Biochemist: How does the starting design, a 66-residue minibinder, sit on its target, the Mu-like prophage protein gp37 from Cohaesibacter?

The target is: MSEWTKPTGYNDVLASIVARIETSGIFMQGAKIEMAPGTLTEGWIAKASIPNSGAAFVALGKLLSVKRRSDGMQEHLLNLGIFAAAPYGGRLDQAKSLNDLVFNLTRLIEDNRFELVQAGKPSGFSGRNLFSLSLMKKGSALWALEWRQSFMMFDQDGRQLGAPVSSQLGRETEWPTSSELANVSP

The starting design is: DLFDLFQKRYSFLLTNAPEYLSKKDVAFFDSVYAYADDNGPKTKEAKRKLKKALIRLEELYKEFKR

Predicted complex (target, then binder):
């Protein structure tokens, strides 16, 4: 039985994705799998130490929307990304290995909710090979993968955000009804 | 429809009574949510899962009300 995480912020989402990549077996032991330190720039990656086993940096690219669902919950739509890097050693085998890493990462993300409570399905996949002169000089190859995914957020007490905070006698929240129930709160 | 009722009831408990939802309950409900969302909520198997989940949600609501 998998444990499901109630994220209290966007870093919890990123951390769950990092953890899933770490446990996937896609990267060899010793790979650097981390949250990106904010906006991932070509300059930062050129200075980063990339292990021979590769690296993946998970980033929050954009908050696309926060809207209220029909069940009253706040839905946070995020643009998420993975920057996959491998040392460019001048060997064709290294280039092929990065392409396969990108394929495997794409398959990992597809249909994955990362055991995040109430997470939506990933969508809007795109990827691009990010060649640059500075990365080639450092001997690294880079791909960017991105997608969109919705998430529900929780407070420190484990309550889903979007619920009305009520100071009255607690009567604003009613059990949703169906014909099967006749909706009576005994 | 069953999926809409399930979402509303699960969200109700996640909002108002999260302490009544065990880790096992959460895993079950989110697996049902994912299945219905991925495969279509009106398929025979999705409806079967949703009905089971709604029964469990009702049990938890009764505990919350006591």
């Amino acid at each position: 039985m998998s444990e499901w995480t109630k994220p209290t912020g966007y870093n919890d989402v990123l951390a769950s994705i990092v953890a899933r990549i770490e446990t996937s077996g896609i990267f060899m032991q010793g790979a650097k799998i981390e949250m990106a330190p904010g906006t991932l720039t070509e300059g930062w990656i050129a200075k980063a130490s990339i292990p021979n086993s590769g690296a993946a940096f998970v980033a929050l690219g954009k908050l696309l929307s926060v809207k209220r669902r029909s069940d009253g919950m706040q839905e946070h739509l995020l643009n998420l990304g993975i920057f996959a890097a491998a040392p460019y050693g001048g060997r064709l085998d290294q280039a092929k290995s990065l392409n396969d890493l990108v394929f495997n990462l794409t398959r990992l993300i597809e249909d994955n909710r990362f055991e995040l409570v109430q997470a939506g399905k990933p969508s809007g996949f795109s990827g691009r090979n990010l060649f640059s002169l500075s990365l080639m000089k450092k001997g690294s190859a880079l791909w960017a993968l991105e997608w969109r995914q919705s998430f529900m957020m929780f407070d420190q007490d484990g309550r889903q955000l979007g619920a009305p905070v009520s100071s009255q006698l607690g009567r604003e929240t009613e059990w949703p009804t169906s014909s099967e129930l006749a909706n009576v709160s005994p | 429809d069953l999926f809409d009722l399930f979402q509303k009831r699960y969200s109700f408990l996640l909002t108002n009574a999260p302490e009544y939802l065990s880790k096992k309950d959460v895993a079950f409900f989110d697996s049902v949510y994912a299945y219905a969302d991925d495969n279509g909520p009106k398929t025979k198997e999705a409806k079967r899962k949703l009905k089971k989940a709604l029964i469990r949600l009702e049990e938890l609501y009764k505990e919350f009300k006591r």

Structural biologist: Every structure and binding effect here is computed, and none is measured. The binder's first helix supplies much of the interface: Arg9, Phe12 and Leu13 gather around target Trp175, Ser11 hydrogen-bonds to target Asp71, and Leu14 rests against target Val117 and Gln118. The second helix runs past target Trp4, Gln118 and Arg113, while the third also reaches target Trp175.

Biochemist: Where does the D37Y mutant stand relative to the starting design?

Structural biologist: Far behind in predicted binding. Binder Asp37, on the second helix, forms a salt bridge with target Arg113. Tyrosine is uncharged and only grazes target Arg113 and Lys121, so it probably gives up a useful pairing for little in return.

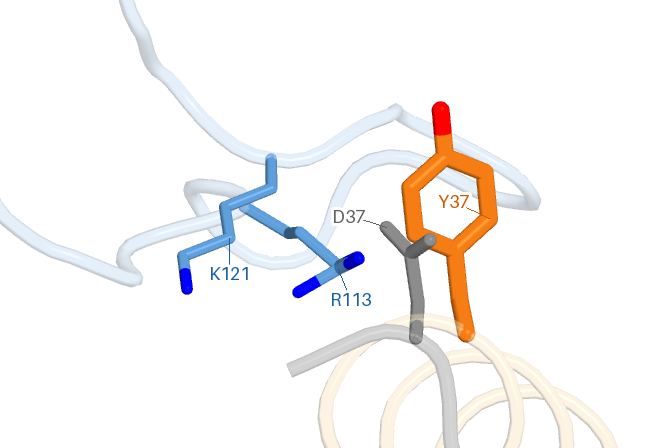
D37Y beside target Arg113 and Lys121, with the old side chain in gray, the new one in orange and target residues in blue. Throughout, dashed lines are the polar contacts of just the one model drawn; the discussion ignores those that don't recur across predictions.

Biochemist: What is your best estimate for L13I: does it strengthen, weaken or preserve binding?

Structural biologist: It weakens it, by this estimate. Both side chains contact target Trp175 from the first helix, though binder Thr15 loses touch with target Ala163. Isoleucine branches nearer the backbone and may suit the helix less well, but the contacts don't settle the cause.

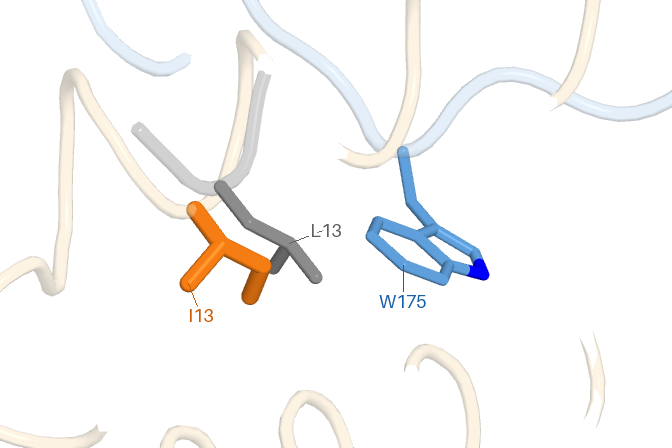
L13I next to target Trp175.

Biochemist: Is the effect of L14F on affinity positive, negative or null?

Structural biologist: Strongly negative, as modelled. Phenylalanine at this first-helix position keeps target Val117 and Phe154 and adds Lys6, but loses Gln118 and Gln160, including the backbone hydrogen bond to the latter. The salt bridge from binder Glu19 to target Arg159 also goes. The ring seems too bulky to sit as leucine does.

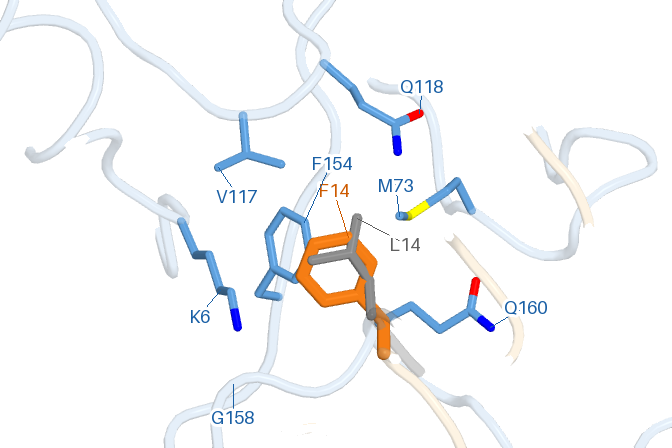
L14F among target Lys6, Val117, Gln118, Phe154 and Gln160.

Biochemist: Would Y61F help or hurt the interaction?

Structural biologist: Neither, according to the prediction. Either ring lies against target Trp175 from the third helix, so the hydroxyl of binder Tyr61 looks dispensable.

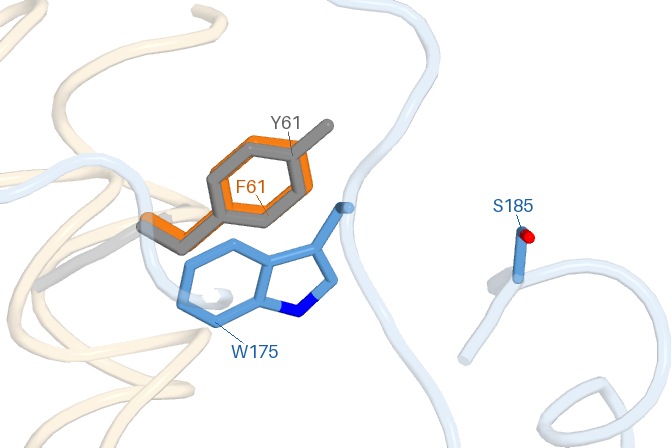
Y61F with target Trp175 and Ser185.

Biochemist: How does A34G compare with the starting design?

Structural biologist: It is predicted to be about level. Binder Ala34, on the second helix, leans on target Arg113, which glycine hardly reaches. New contacts elsewhere, including a hydrogen bond from binder Ser11 to target Gln118, may offset that. The starting design remains the current lead.

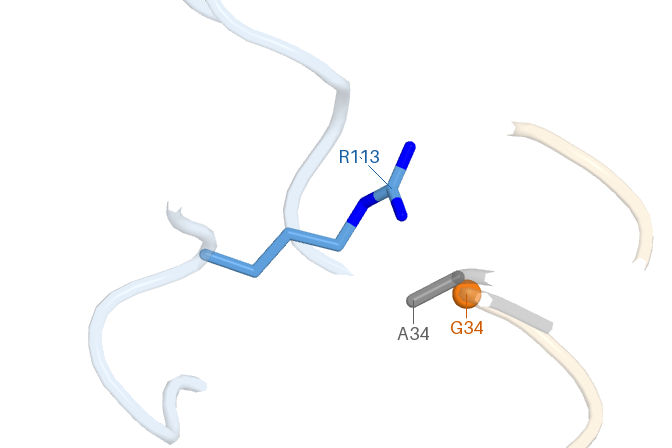
A34G near target Arg113.

Biochemist: Do you expect D37E to strengthen, weaken or preserve binding?

Structural biologist: I expect it to weaken binding. Glutamate retains the salt bridge to target Arg113 but no longer nestles against that residue. Together with D37Y, this suggests that both charge and length matter at binder position 37.

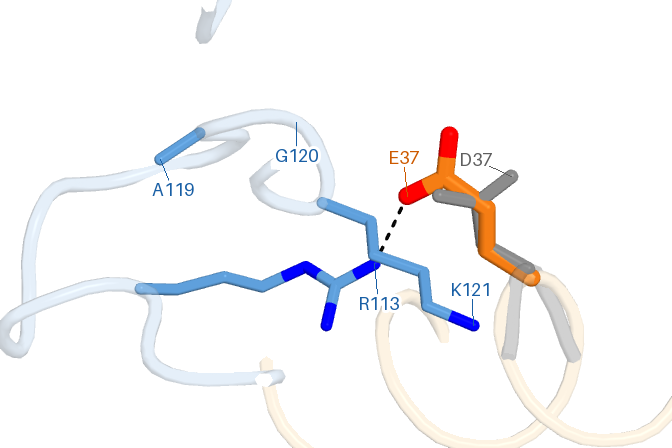
D37E with target Arg113, Ala119, Gly120 and Lys121.

Biochemist: Does D30N have a positive, negative or null effect on affinity?

Structural biologist: A positive one in the prediction, and this mutant becomes the current lead. On the second helix, binder Asn30 keeps aspartate's contact with target Trp4 and its hydrogen bond to the Gln118 backbone, while losing Val117. Binder Ser11 gains a hydrogen bond to target Gln118, and binder Thr15 trades target Ala163 for Gln160. A neutral amide may be easier to shield from water here than a charged carboxylate.

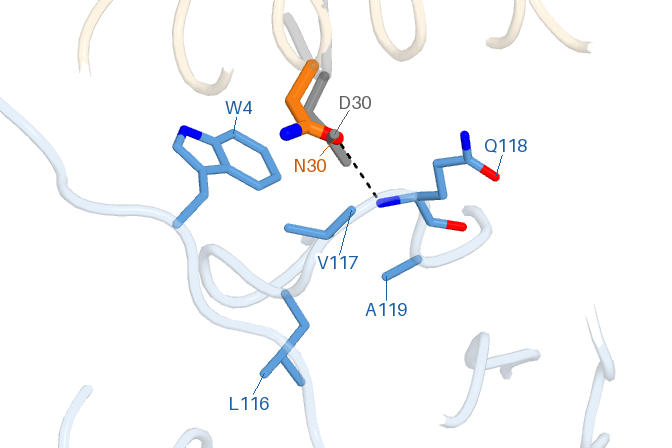
D30N among target Trp4, Val117 and Gln118.

Biochemist: With D30N in place, would Q7H help or hurt?

Structural biologist: It is predicted to hurt badly. In the current lead, binder Gln7 on the first helix touches target Arg69. With histidine, the binder cannot be placed reliably on the target, so there are no trustworthy new contacts to explain the drop.

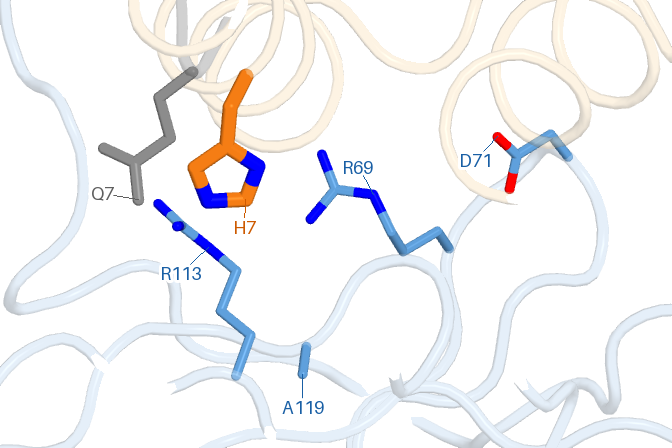
Q7H with target Arg69, Asp71, Arg113 and Ala119.

Biochemist: Where does E19K stand against the current lead?

Structural biologist: Roughly level in computed binding. Binder Glu19, in the loop after the first helix, pairs with target Arg159, whereas lysine finds no lasting partner. Meanwhile, the backbone of binder Leu14 gains a hydrogen bond to target Lys6, and binder Val26 meets target Trp4. Either the salt bridge is worth little or these gains compensate.

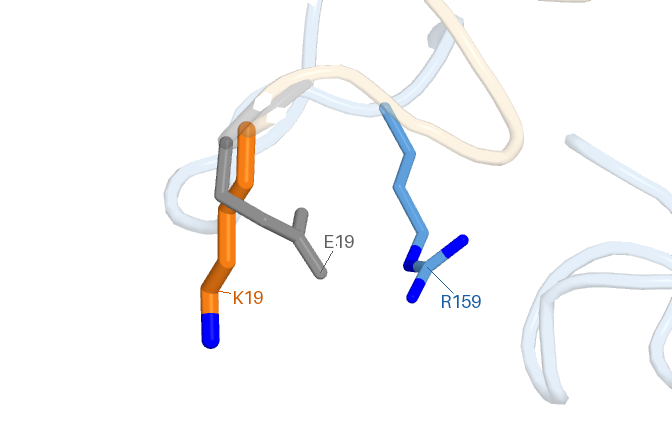
E19K near target Arg159.

Biochemist: By your estimate, does P18W strengthen, weaken or preserve binding?

Structural biologist: It strengthens it, by this estimate, and joins D30N in the current lead. In that same loop, binder Pro18 touches target Arg159, while tryptophan lies against target Lys6. Binder Thr15 now rests on target Arg159, and the two contacts gained with E19K appear again. Since those bring no net benefit in that mutant, the broad ring against lysine's long side chain is a plausible source of the gain.

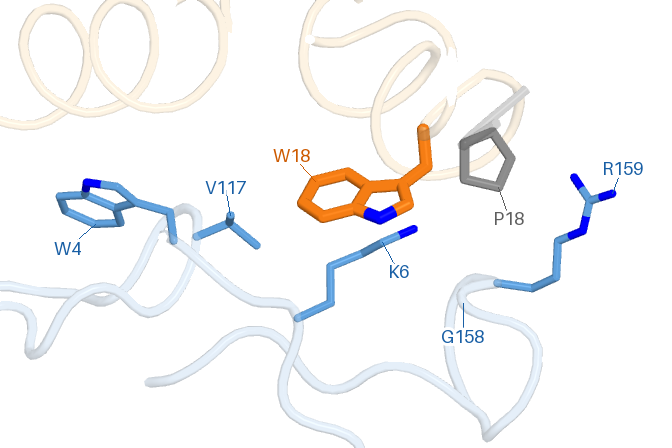
P18W with target Trp4, Lys6 and Arg159.

Biochemist: Is S11G positive, negative or null for affinity?

Structural biologist: Negative, by a wide predicted margin. From the first helix, binder Ser11 hydrogen-bonds to target Asp71 and Gln118 and touches Met73. Glycine loses both bonds and only brushes the surface, and binder Gln7 and Leu14 lose target Arg69 and Met73, respectively. The missing hydroxyl is the likely cause, perhaps compounded by glycine loosening the helix.

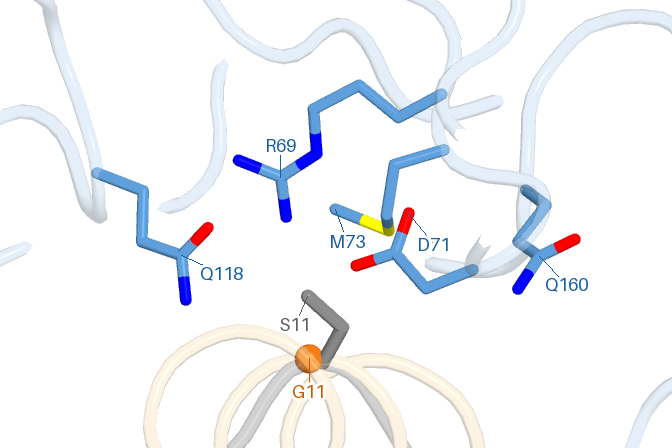
S11G among target Asp71, Met73 and Gln118.

Biochemist: Would D38W help the interaction or hurt it?

Structural biologist: Neither, really, in the model. Binder Asp38, on the second helix, bridges to target Arg113 but sits near the like charge of target Asp111. Tryptophan removes both attraction and repulsion and spreads over target Glu110, Asp111 and Lys121. It looks like an even trade, and aspartate stays.

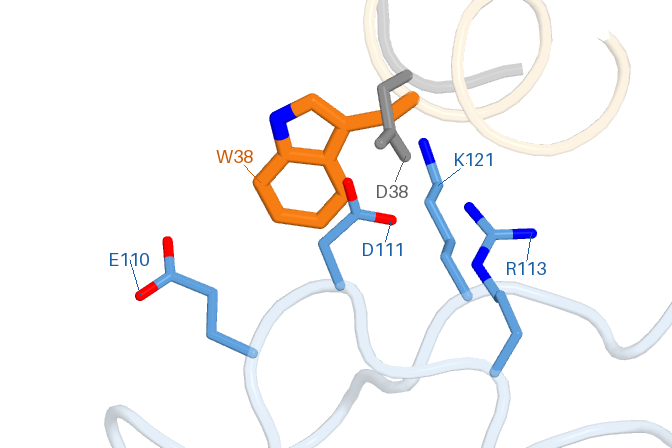
D38W with target Glu110, Asp111, Arg113 and Lys121.

Biochemist: Is D1H ahead of the current lead, behind it or level?

Structural biologist: About level, as predicted. Asp1, at the binder's tip, only skims target Glu180, and histidine makes no consistent contact, so there is apparently little to gain or lose.

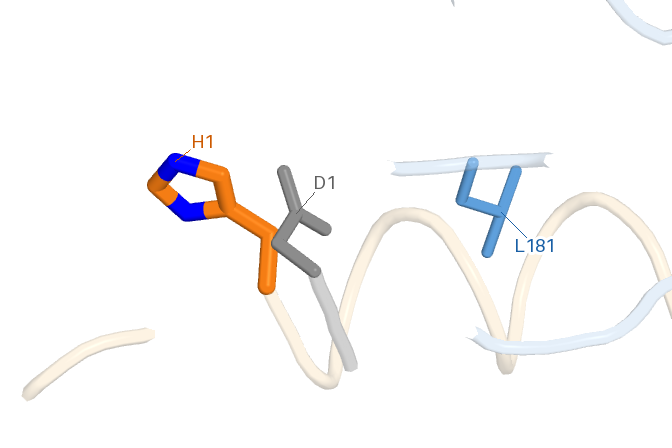
D1H near target Leu181.

Biochemist: What is your estimate for R9K: stronger, weaker or preserved binding?

Structural biologist: Preserved, by this estimate. Lysine keeps this first-helix position against target Trp175 and Pro176 but lacks arginine's hydrogen bond to the Pro176 backbone. The packing of a long side chain may matter more than that bond, although binder Glu58 also settles against target Trp175 and could compensate.

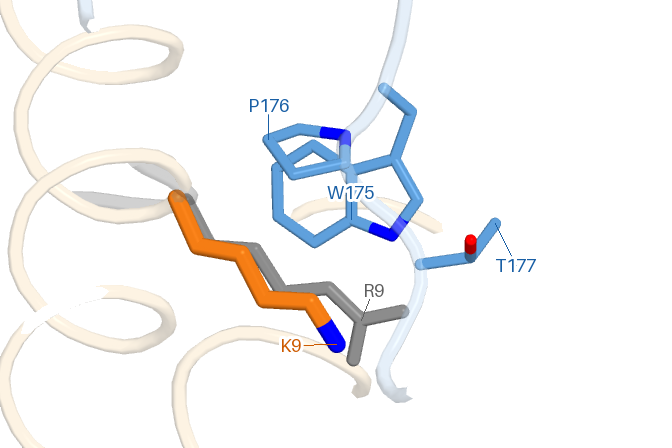
R9K beside target Trp175, Pro176 and Thr177.

Biochemist: What sign, if any, does the effect of Y33W on affinity have?

Structural biologist: Negative, as computed. In the current lead, binder Tyr33 on the second helix lies against target Gln118 and hydrogen-bonds to Arg69. Tryptophan keeps target Gln118 and adds Arg113, Ala119 and Gly120, but loses that bond. Wider coverage apparently does not repay the loss of a well-placed polar group.

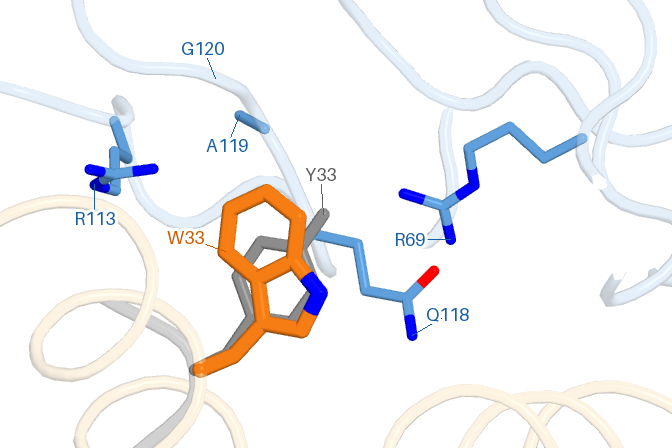
Y33W among target Arg69, Arg113, Gln118, Ala119 and Gly120.

Biochemist: Would L14Y help or hurt?

Structural biologist: Hurt, and greatly, in the prediction. Tyrosine keeps leucine's partners, adds packing against target Lys6 and Phe154, and hydrogen-bonds to Gln118. However, binder Ser11 loses target Met73 and its own bond to Gln118, and binder Thr15 stops packing against target Gln160. As with phenylalanine, a ring here seems to disturb the surrounding interface.

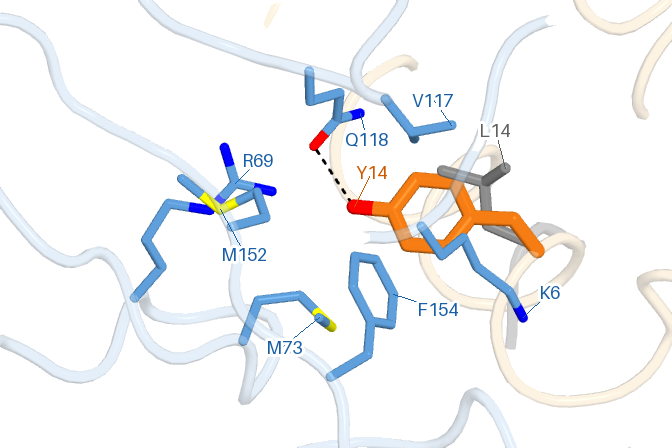
L14Y among target Lys6, Met73, Val117, Gln118 and Phe154.

Biochemist: Where does F12Y fall relative to the current lead?

Structural biologist: Level with it in modelled binding. Binder Phe12, on the first helix, lies along the target from Thr173 to Pro176. Tyrosine does the same and also hydrogen-bonds to the backbone of target Glu172. That bond may merely replace one with water.

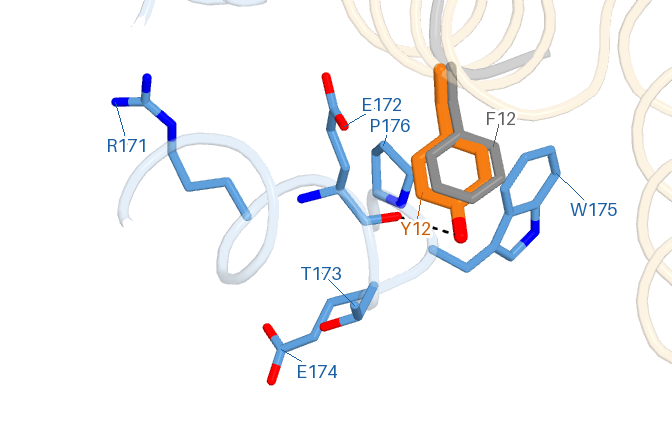
F12Y alongside target Arg171 through Pro176.

Biochemist: Is A27S expected to strengthen, weaken or preserve binding?

Structural biologist: It is expected to preserve it. At this second-helix position, alanine and serine both scarcely reach target Trp4, so the added hydroxyl seems to have little to do.

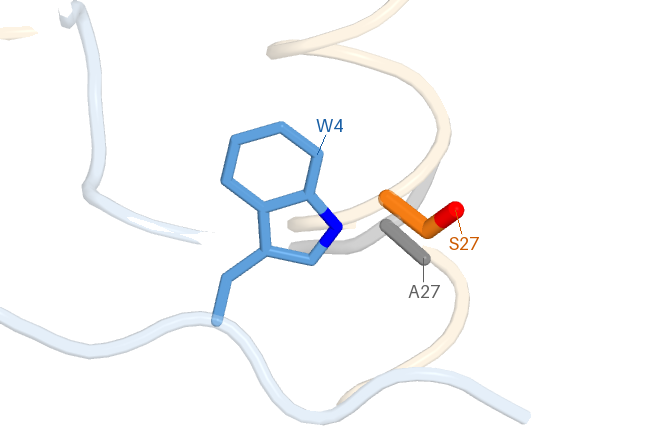
A27S near target Trp4.

Biochemist: Which design comes out best overall?

Structural biologist: D30N+P18W, the only substitutions carried forward. It is predicted to bind far better than the starting design, and its interface is modelled with confidence.

Its sequence is: DLFDLFQKRYSFLLTNAWEYLSKKDVAFFNSVYAYADDNGPKTKEAKRKLKKALIRLEELYKEFKR

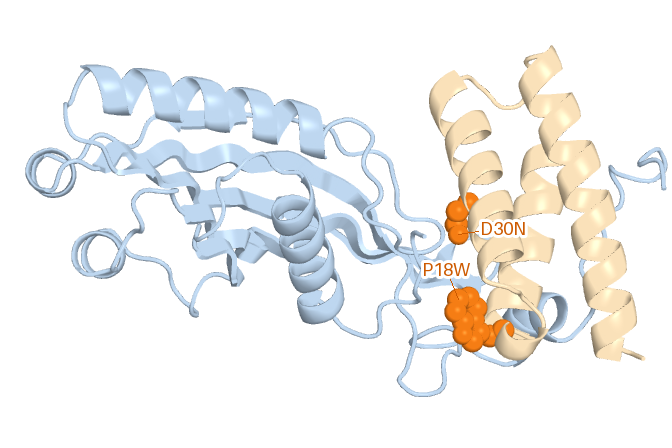
The whole final complex, with the target in pale blue, the binder in pale orange and the side chains of binder Trp18 and Asn30 as orange spheres.

Biochemist: So what does this target want from a binder?

Structural biologist: The predictions favor a closely fitted first helix. Binder position 11 wants a small hydrogen-bonding side chain for target Asp71 and Gln118, and position 14 wants leucine against target Met73 and Val117. Around target Trp175 and Pro176, they favor leucine at binder position 13, and accept either phenylalanine or tyrosine at 12 and 61 and either arginine or lysine at 9.

Further along the binder, they favor tryptophan at 18 against target Lys6, a neutral amide at 30 beside target Trp4 and Gln118, tyrosine at 33 reaching target Arg69, and a short acid at 37 for target Arg113. Binder positions 1, 19, 27, 34 and 38 tolerate the substitutions tried, without benefit.

The things to avoid in the binder are aromatic rings at 14, glycine at 11, histidine at 7 and tyrosine at 37, with smaller predicted penalties for isoleucine at 13, tryptophan at 33 and glutamate at 37. Extra contacts alone are a poor guide, especially when they displace existing hydrogen bonds.